How do you grip a protein surface where oily side chains lie among charged ones? A binder has to cover the first kind without leaving the second short of water or polar partners. That is the problem posed by this largely helical site on a SnoaL-like domain-containing protein from Nocardiopsis.

The target sequence: MGYPAERQRDLTVSALASTIGREHIRLSYEYLNRRDVEGYASLVDPVARFRGPGPRLARGPQAAAELLIGLLPETSTHTLHRIVIEDDQAAVSGTLTTADSTGHDFVDFFSISDHGLLLSWRRFLSA

The starting design, a 90-residue minibinder: MSPEEIAEYLERLVKGSVPEEMEELRDSGFSDEEKIRRIIAEKIYYLQVLLELIRETDDIADRRAYIRIAPKLFDSLREAVRELNELEAR

Predicted complex (target, then binder):
Amino acid sequence: MGYPAERQRDLTVSALASTIGREHIRLSYEYLNRRDVEGYASLVDPVARFRGPGPRLARGPQAAAELLIGLLPETSTHTLHRIVIEDDQAAVSGTLTTADSTGHDFVDFFSISDHGLLLSWRRFLSA
Amino acid sequence: MSPEEIAEYLERLVKGSVPEEMEELRDSGFSDEEKIRRIIAEKIYYLQVLLELIRETDDIADRRAYIRIAPKLFDSLREAVRELNELEAR
């Protein structure tokens, strides 16, 4: 017994985690634009695994923040176009603009933990 | 409530265990099930408040404090939900 009520409570909690995760995703680009390593790390789940280009893999909040910020061209800025989220998976499209005003379109994929923190990341960047 | 009052309350909310929170309701006349349901409802409400604070707060230190509290409140909420599920299964 309890499966309808139990299921509803679990769905409610999961939806809250996804909703807060979406806000953390949005904030993550603000921290990237500011080069705020500590701010970014605060959004990342303790067991996160972020995949950089090639063989790079960052584990945990500090390493993930350092990886992502270390990849950014100086004075570059993210502008977001769309955030799509379904359950614990998210895709973000946007443009990374460099100092010479050149725009590079990107798509980032995230997963969101049960605590609404960023659990994984991978970027696809156009030329 | 002011941002400081909210932060103080949330810190208290995440520090308490479910048994301690139920003990605070000992004189309420509620059954154990009713107590746990009220505890769950309060935690859900404050997660929603916390979301709005994260969205609206411009102060870096304040926002970071809210972000830090959120996973603790999720742990607290999931424990309370687990307690209710176990109680209902008996």

All structures and outcomes here are computed, and none has been measured in a lab. The binder meets the target through its third and fourth helices. Each candidate makes a few swaps in the current lead, initially the starting design, and is compared with it.

## Two charged positions

What happens with Arg55 to Phe and Glu88 to Asp? Predicted affinity falls sharply, and no reliable complex emerges. In the lead, Arg55 on helix 3 forms a salt bridge, a pairing of opposite charges, with the target's Glu23. Glu88 on helix 4 does likewise with the target's Arg9. Phenylalanine has no charge and aspartate has less reach, so both bridges may suffer.

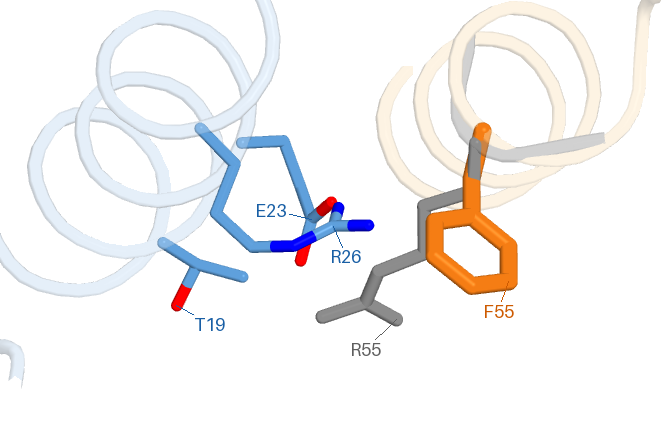
Arg55 to Phe beside the target's Thr19, Glu23 and Arg26, with the old side chain gray, the new one orange and target residues blue. These views use one predicted model apiece and draw its polar contacts as dashes; the text counts only contacts that most of the models share.

## Branched side chains on helix 4

How do Arg63 to Val and Val81 to Ile fare? They score far below the lead, without a trustworthy pose. Arg63 lies against the target's Leu27 and pairs with its Glu30, a double job valine cannot do. Isoleucine also adds bulk where Val81 meets the target's Arg9.

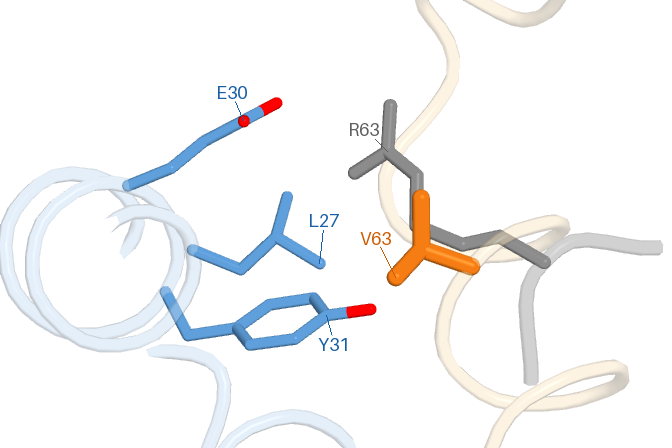
Arg63 to Val, overlaid on the earlier pose near the target's Leu27, Glu30 and Tyr31.

## A proline and a glutamate

What about Pro71 to Tyr with Glu88 to Asp? Predicted affinity drops steeply, and the binder's placement is uncertain. Compact Pro71 on helix 4 rests on the target's His115 and Leu117, where tyrosine may not fit. The shorter acid at 88 could also be responsible.

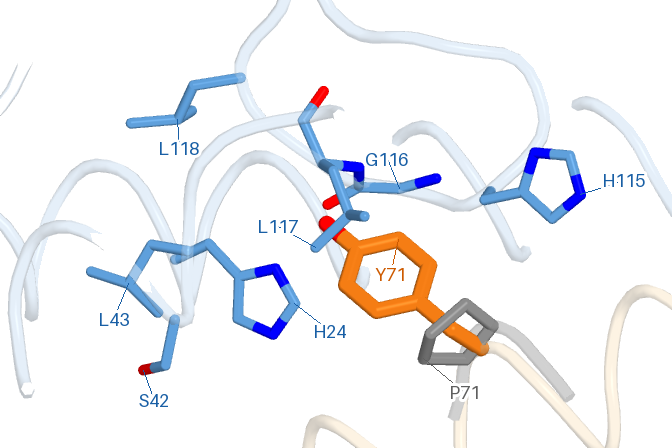
Pro71 to Tyr, overlaid on the earlier pose near the target's Ser42, His115 and Leu117.

## Beside the target's Leu16

Do Ile44 to Val and Gln48 to Met make a difference? The candidate scores well below the lead. Both sit on helix 3: valine leans on the target's Leu16 as isoleucine did, and methionine grazes it as glutamine did. These contacts don't explain the drop.

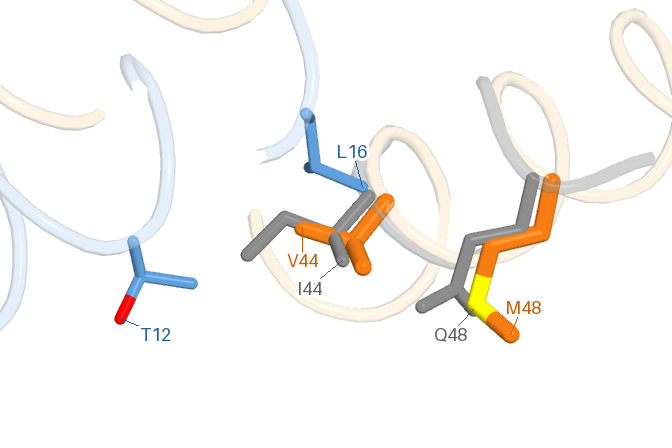
Ile44 to Val and Gln48 to Met near the target's Thr12 and Leu16.

## Swaps across both helices

What follows from Leu47 to Val, Ile67 to Leu and Arg78 to Phe? Predicted affinity plunges, with no dependable pose. Leu47 covers the target's Leu16 and Ile20, and Ile67 its Ser42 and Leu43, so both hydrophobic contacts are reshaped. Arg78 lies along the target's Val13 and donates a hydrogen bond to the backbone of its Asp114, which a phenyl ring cannot do.

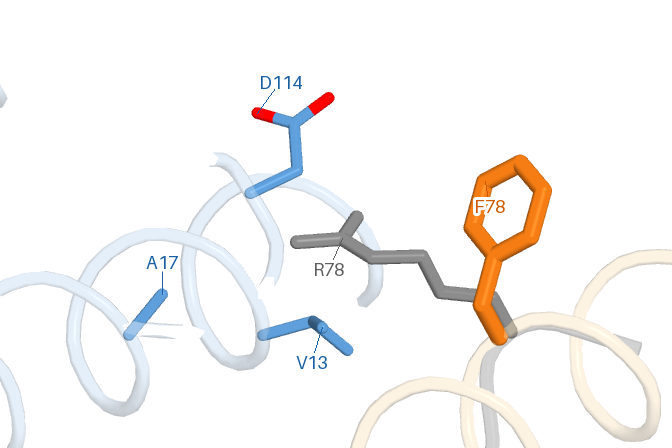
Arg78 to Phe, overlaid on the earlier pose near the target's Val13, Ala17 and Asp114.

## Two tryptophans and an acid

Where do Leu47 to Trp, Ile60 to Trp and Val81 to Asp land? Far below the lead, with no convincing complex. Tryptophan may crowd the target's Leu16 and Ile20, while Ile60 only brushed its Arg34. Aspartate could in principle pair with the target's Arg9, but gives up valine's nonpolar contact there.

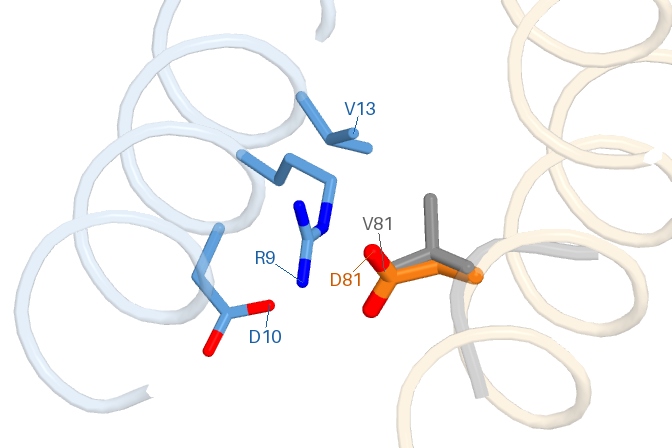
Val81 to Asp, overlaid on the earlier pose near the target's Arg9, Asp10 and Val13.

## Three nonpolar replacements

What comes of Leu51 to Ile, Arg55 to Met and Glu88 to Phe? Predicted affinity falls a long way, and the pose is unresolved. Leu51 on helix 3 touches the target's Ile20 and Glu23, and isoleucine changes that shape. The other swaps remove the charges that pair with the target's Glu23 and Arg9, a plausible cost.

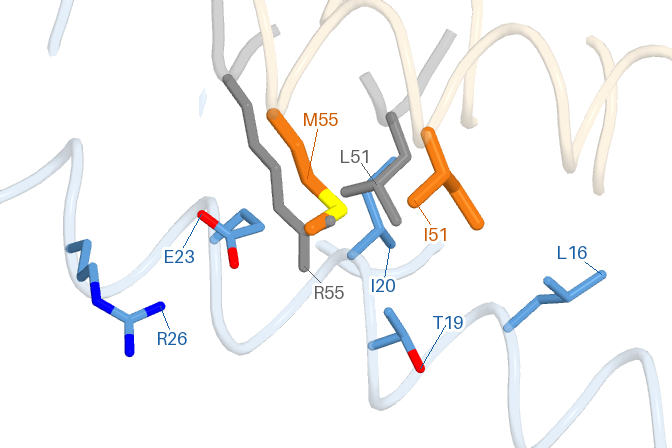
Leu51 to Ile and Arg55 to Met near the target's Thr19, Ile20 and Glu23.

## Polar groups near the target's Ile20

How does the design respond to Leu51 to Asn and Phe74 to Tyr? It scores far below the lead and finds no credible pose. Phe74 on helix 4 spans the target's Val13, Leu16, Ala17, Ile20 and His115. Both swaps bring polar groups to this mostly oily patch, where they may shed water without gaining a partner.

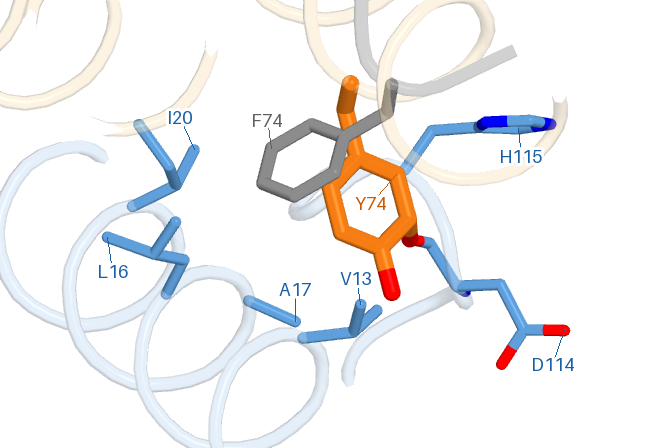
Phe74 to Tyr among the target's Val13, Leu16, Ala17, Ile20 and His115.

## An arginine and a leucine

And Ile60 to Arg with Phe74 to Leu? Predicted affinity rises, and this becomes the current lead. Where isoleucine skimmed the target's Arg34, Arg60 on helix 4 forms a salt bridge with its Asp36, despite the like charge of Arg34 nearby. Leu74 covers less than phenylalanine did, keeping the target's Ala17 and His115. The new bridge or an easier fit could explain the gain.

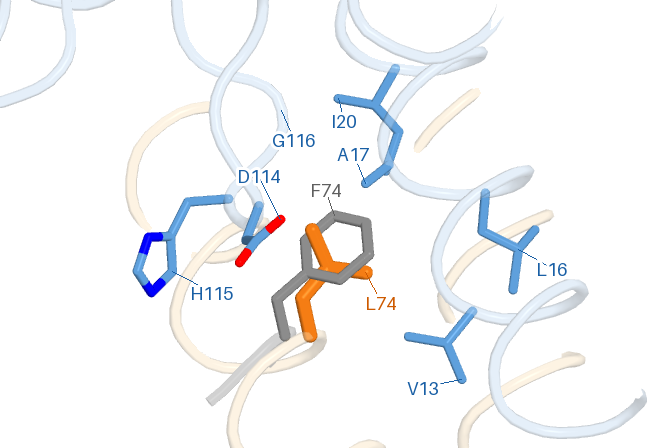
Phe74 to Leu near the target's Leu16, Ala17, Ile20 and His115.

## An amide and an amine

What do Arg55 to Asn and Pro71 to Lys do? They score well below the new lead, leaving the pose in doubt. Asparagine cannot keep the salt bridge to the target's Glu23, and lysine puts a long, charged chain where proline met its His115 and Leu117.

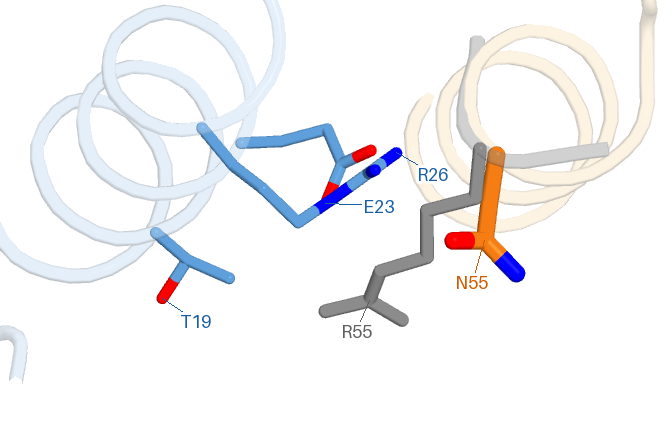
Arg55 to Asn, overlaid on the earlier pose near the target's Thr19, Glu23 and Arg26.

## Positions 44 and 63

How about Ile44 to Leu and Arg63 to Gln? Predicted affinity falls. Leu44 makes only glancing contact with the target's Leu16, where isoleucine sat firmly. Gln63 hydrogen-bonds to the target's Tyr31 but gives up arginine's contacts with Leu27 and Glu30, perhaps a poor trade. The binder's Arg60 also settles against the target's Arg34.

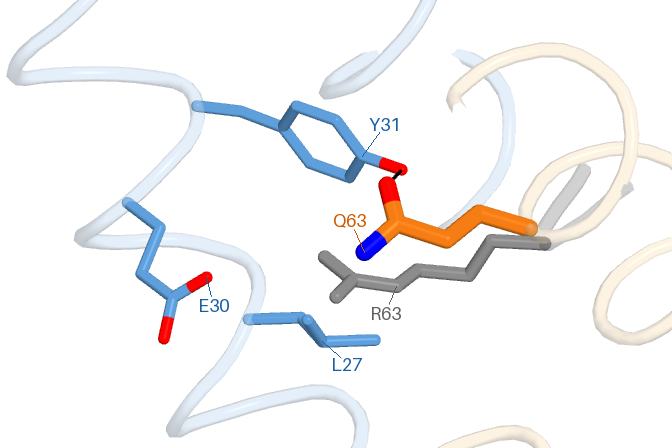
Arg63 to Gln near the target's Leu27, Glu30 and Tyr31.

## Polar contacts along helix 4

What is the effect of Arg60 to Lys, Arg78 to Glu and Asn85 to Leu? The candidate scores far below the lead, with no reliable placement. Lysine keeps the charge that pairs with the target's Asp36, but glutamate brings negative charge near its Asp114. Asn85 touches the target's Glu6 and hydrogen-bonds to its Arg9, a bond leucine's side chain cannot make.

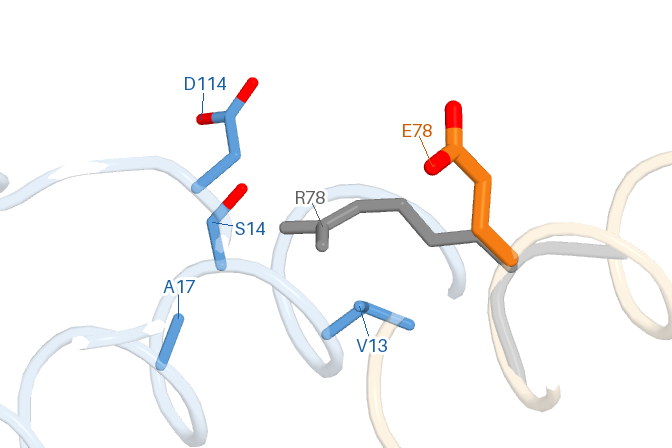
Arg78 to Glu, overlaid on the earlier pose near the target's Val13, Ser14 and Asp114.

## Neighboring arginines

What if Arg63 to Leu is paired with Arg64 to Gln? Predicted affinity sinks sharply, and no trustworthy complex forms. Both swaps remove positive charge facing the target's acids: Arg63 pairs with Glu30, and Arg64 began the run paired with Asp36 and Glu38. Weaker attraction is a likely explanation.

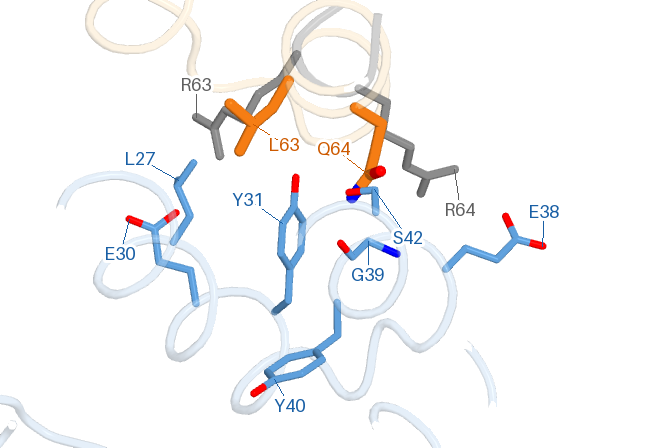
Arg63 to Leu and Arg64 to Gln, overlaid on the earlier pose near the target's Leu27, Glu30 and Glu38.

## Two swaps on helix 3

How do Lys35 to Ile and Leu51 to Ala turn out? They score far above the lead and replace it. Position 35 has no lasting target contact in either form. Leu51 pressed on the target's Thr19, Ile20 and Glu23, which alanine only skims.

Meanwhile, the binder's Leu47 gains contact with the target's Leu16, Ile54 reaches its Glu23 and His24, and Arg60 no longer sits close to its Arg34. A smaller residue at 51 may let the helix seat better, which neither isoleucine nor asparagine would allow as readily, though the swap at 35 could contribute.

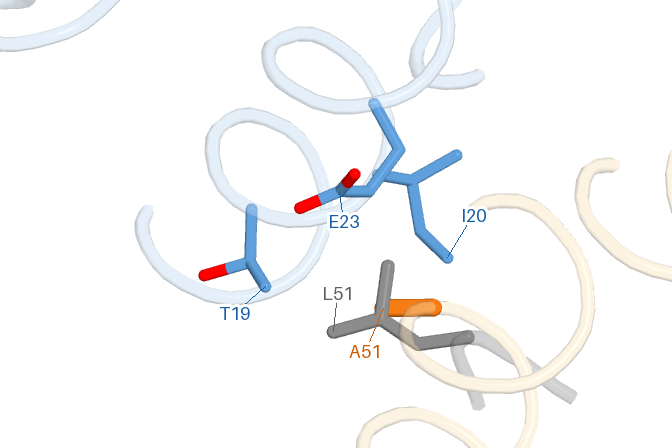
Leu51 to Ala near the target's Thr19, Ile20 and Glu23.

## Around the periphery

What happens with Glu21 to Gln, Ile44 to Ser and Val49 to Lys? Predicted affinity rises, making this the current lead. Positions 21, on helix 2, and 49, on helix 3, make no persistent target contact before or after. Serine mostly lets go of the target's Leu16, while the binder's Leu47 picks up its Ile20. The contacts don't reveal which swap helps.

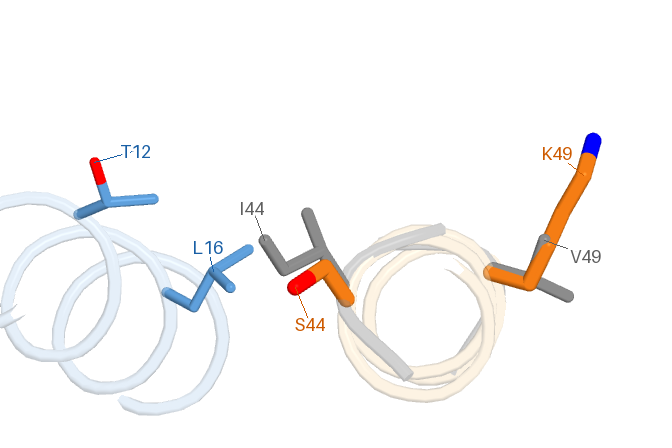
Ile44 to Ser and Val49 to Lys near the target's Thr12 and Leu16.

## One larger, one smaller

Where do Leu47 to Trp and Arg55 to Ser leave the design? Far below the lead, without a dependable pose. Tryptophan may be too bulky for leucine's place on the target's Leu16 and Ile20, and serine cannot form arginine's salt bridge with its Glu23.

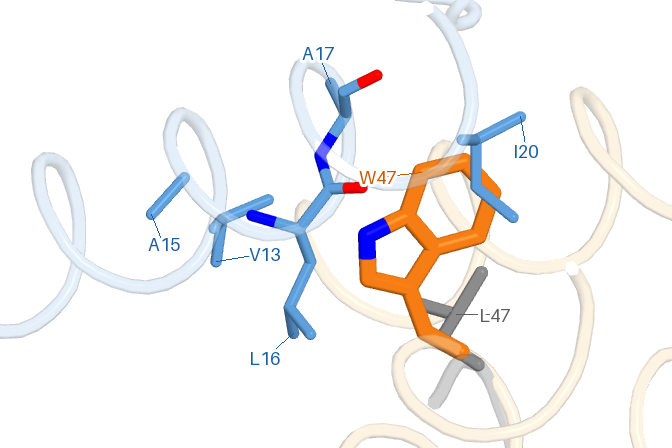
Leu47 to Trp, overlaid on the earlier pose near the target's Leu16, Ala17 and Ile20.

## Facing the target's Glu23 and His115

What results from Arg55 to Ile and Asp75 to Glu? Predicted affinity falls steeply. Ile55 still touches the target's Glu23, but the salt bridge is gone. On helix 4, Asp75's hydrogen bond to the target's His115 dwindles to a light touch with the longer glutamate. The binder's Pro71 gains the target's Leu117, while Ile54 loses Glu23 and Val81 loses Arg9. Nonpolar contact seems a poor substitute for the two polar links.

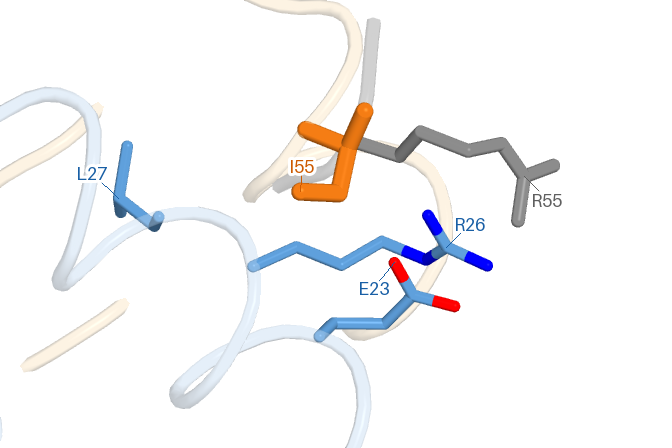
Arg55 to Ile near the target's Glu23, Arg26 and Leu27.

## A pair of isoleucines

How do Ile54 to Asn and Ile67 to Phe compare? They score well below the lead, with no convincing pose. Both isoleucines touch the target's His24, with Ile54 also on its Glu23 and Ile67 on its Ser42 and Leu43. Asparagine offers less nonpolar surface, and phenylalanine may overfill the space.

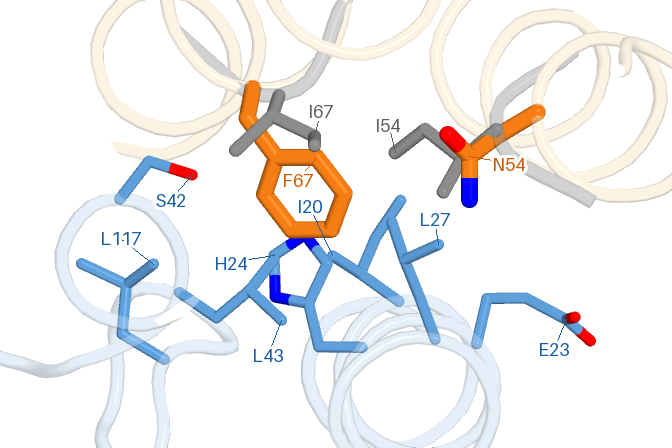
Ile54 to Asn and Ile67 to Phe, overlaid on the earlier pose near the target's Glu23, His24, Ser42 and Leu43.

The best design overall carries Glu21 to Gln, Lys35 to Ile, Ile44 to Ser, Val49 to Lys, Leu51 to Ala, Ile60 to Arg and Phe74 to Leu. It scores far above the start, and its interface is predicted with confidence.

Its sequence: MSPEEIAEYLERLVKGSVPEQMEELRDSGFSDEEIIRRIIAEKSYYLQKLAELIRETDDRADRRAYIRIAPKLLDSLREAVRELNELEAR

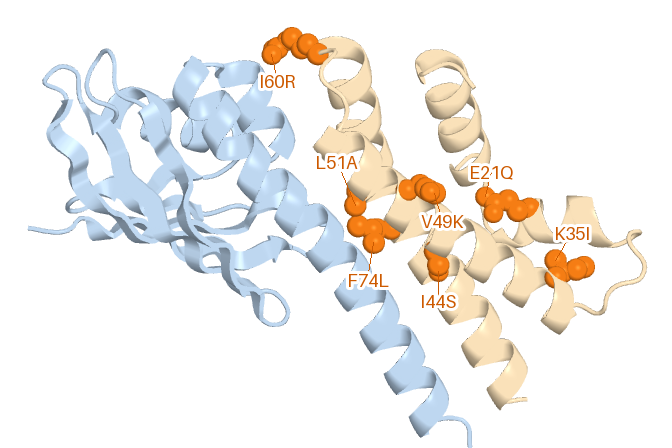
The final complex, with the target pale blue, the binder pale orange and side chains that differ from the start as orange spheres.

## What this target wants

Because swaps always came in groups, the lesson for any single position is an inference. The predictions favor medium-sized aliphatic side chains over the oily patches: the binder's Leu47 and Leu74 around the target's Leu16, Ala17 and Ile20, and Ile54 and Ile67 beside its His24. They also favor compact residues at binder positions 51 and 71, here alanine and proline.

Around that core, they favor matched polar partners. The binder's Arg55, Arg60 and Arg63 pair with the target's Glu23, Asp36 and Glu30. Asp75 and Arg78 hydrogen-bond to the target's His115 and Asp114 backbone, while Asn85 and Glu88 hold its Arg9.

The changes to avoid, by these predictions, are bulky aromatics at binder positions 47, 67 and 71, polar groups at 51 and 74, a shorter or uncharged residue at 88, and loss of arginine at 55, 63 or 78.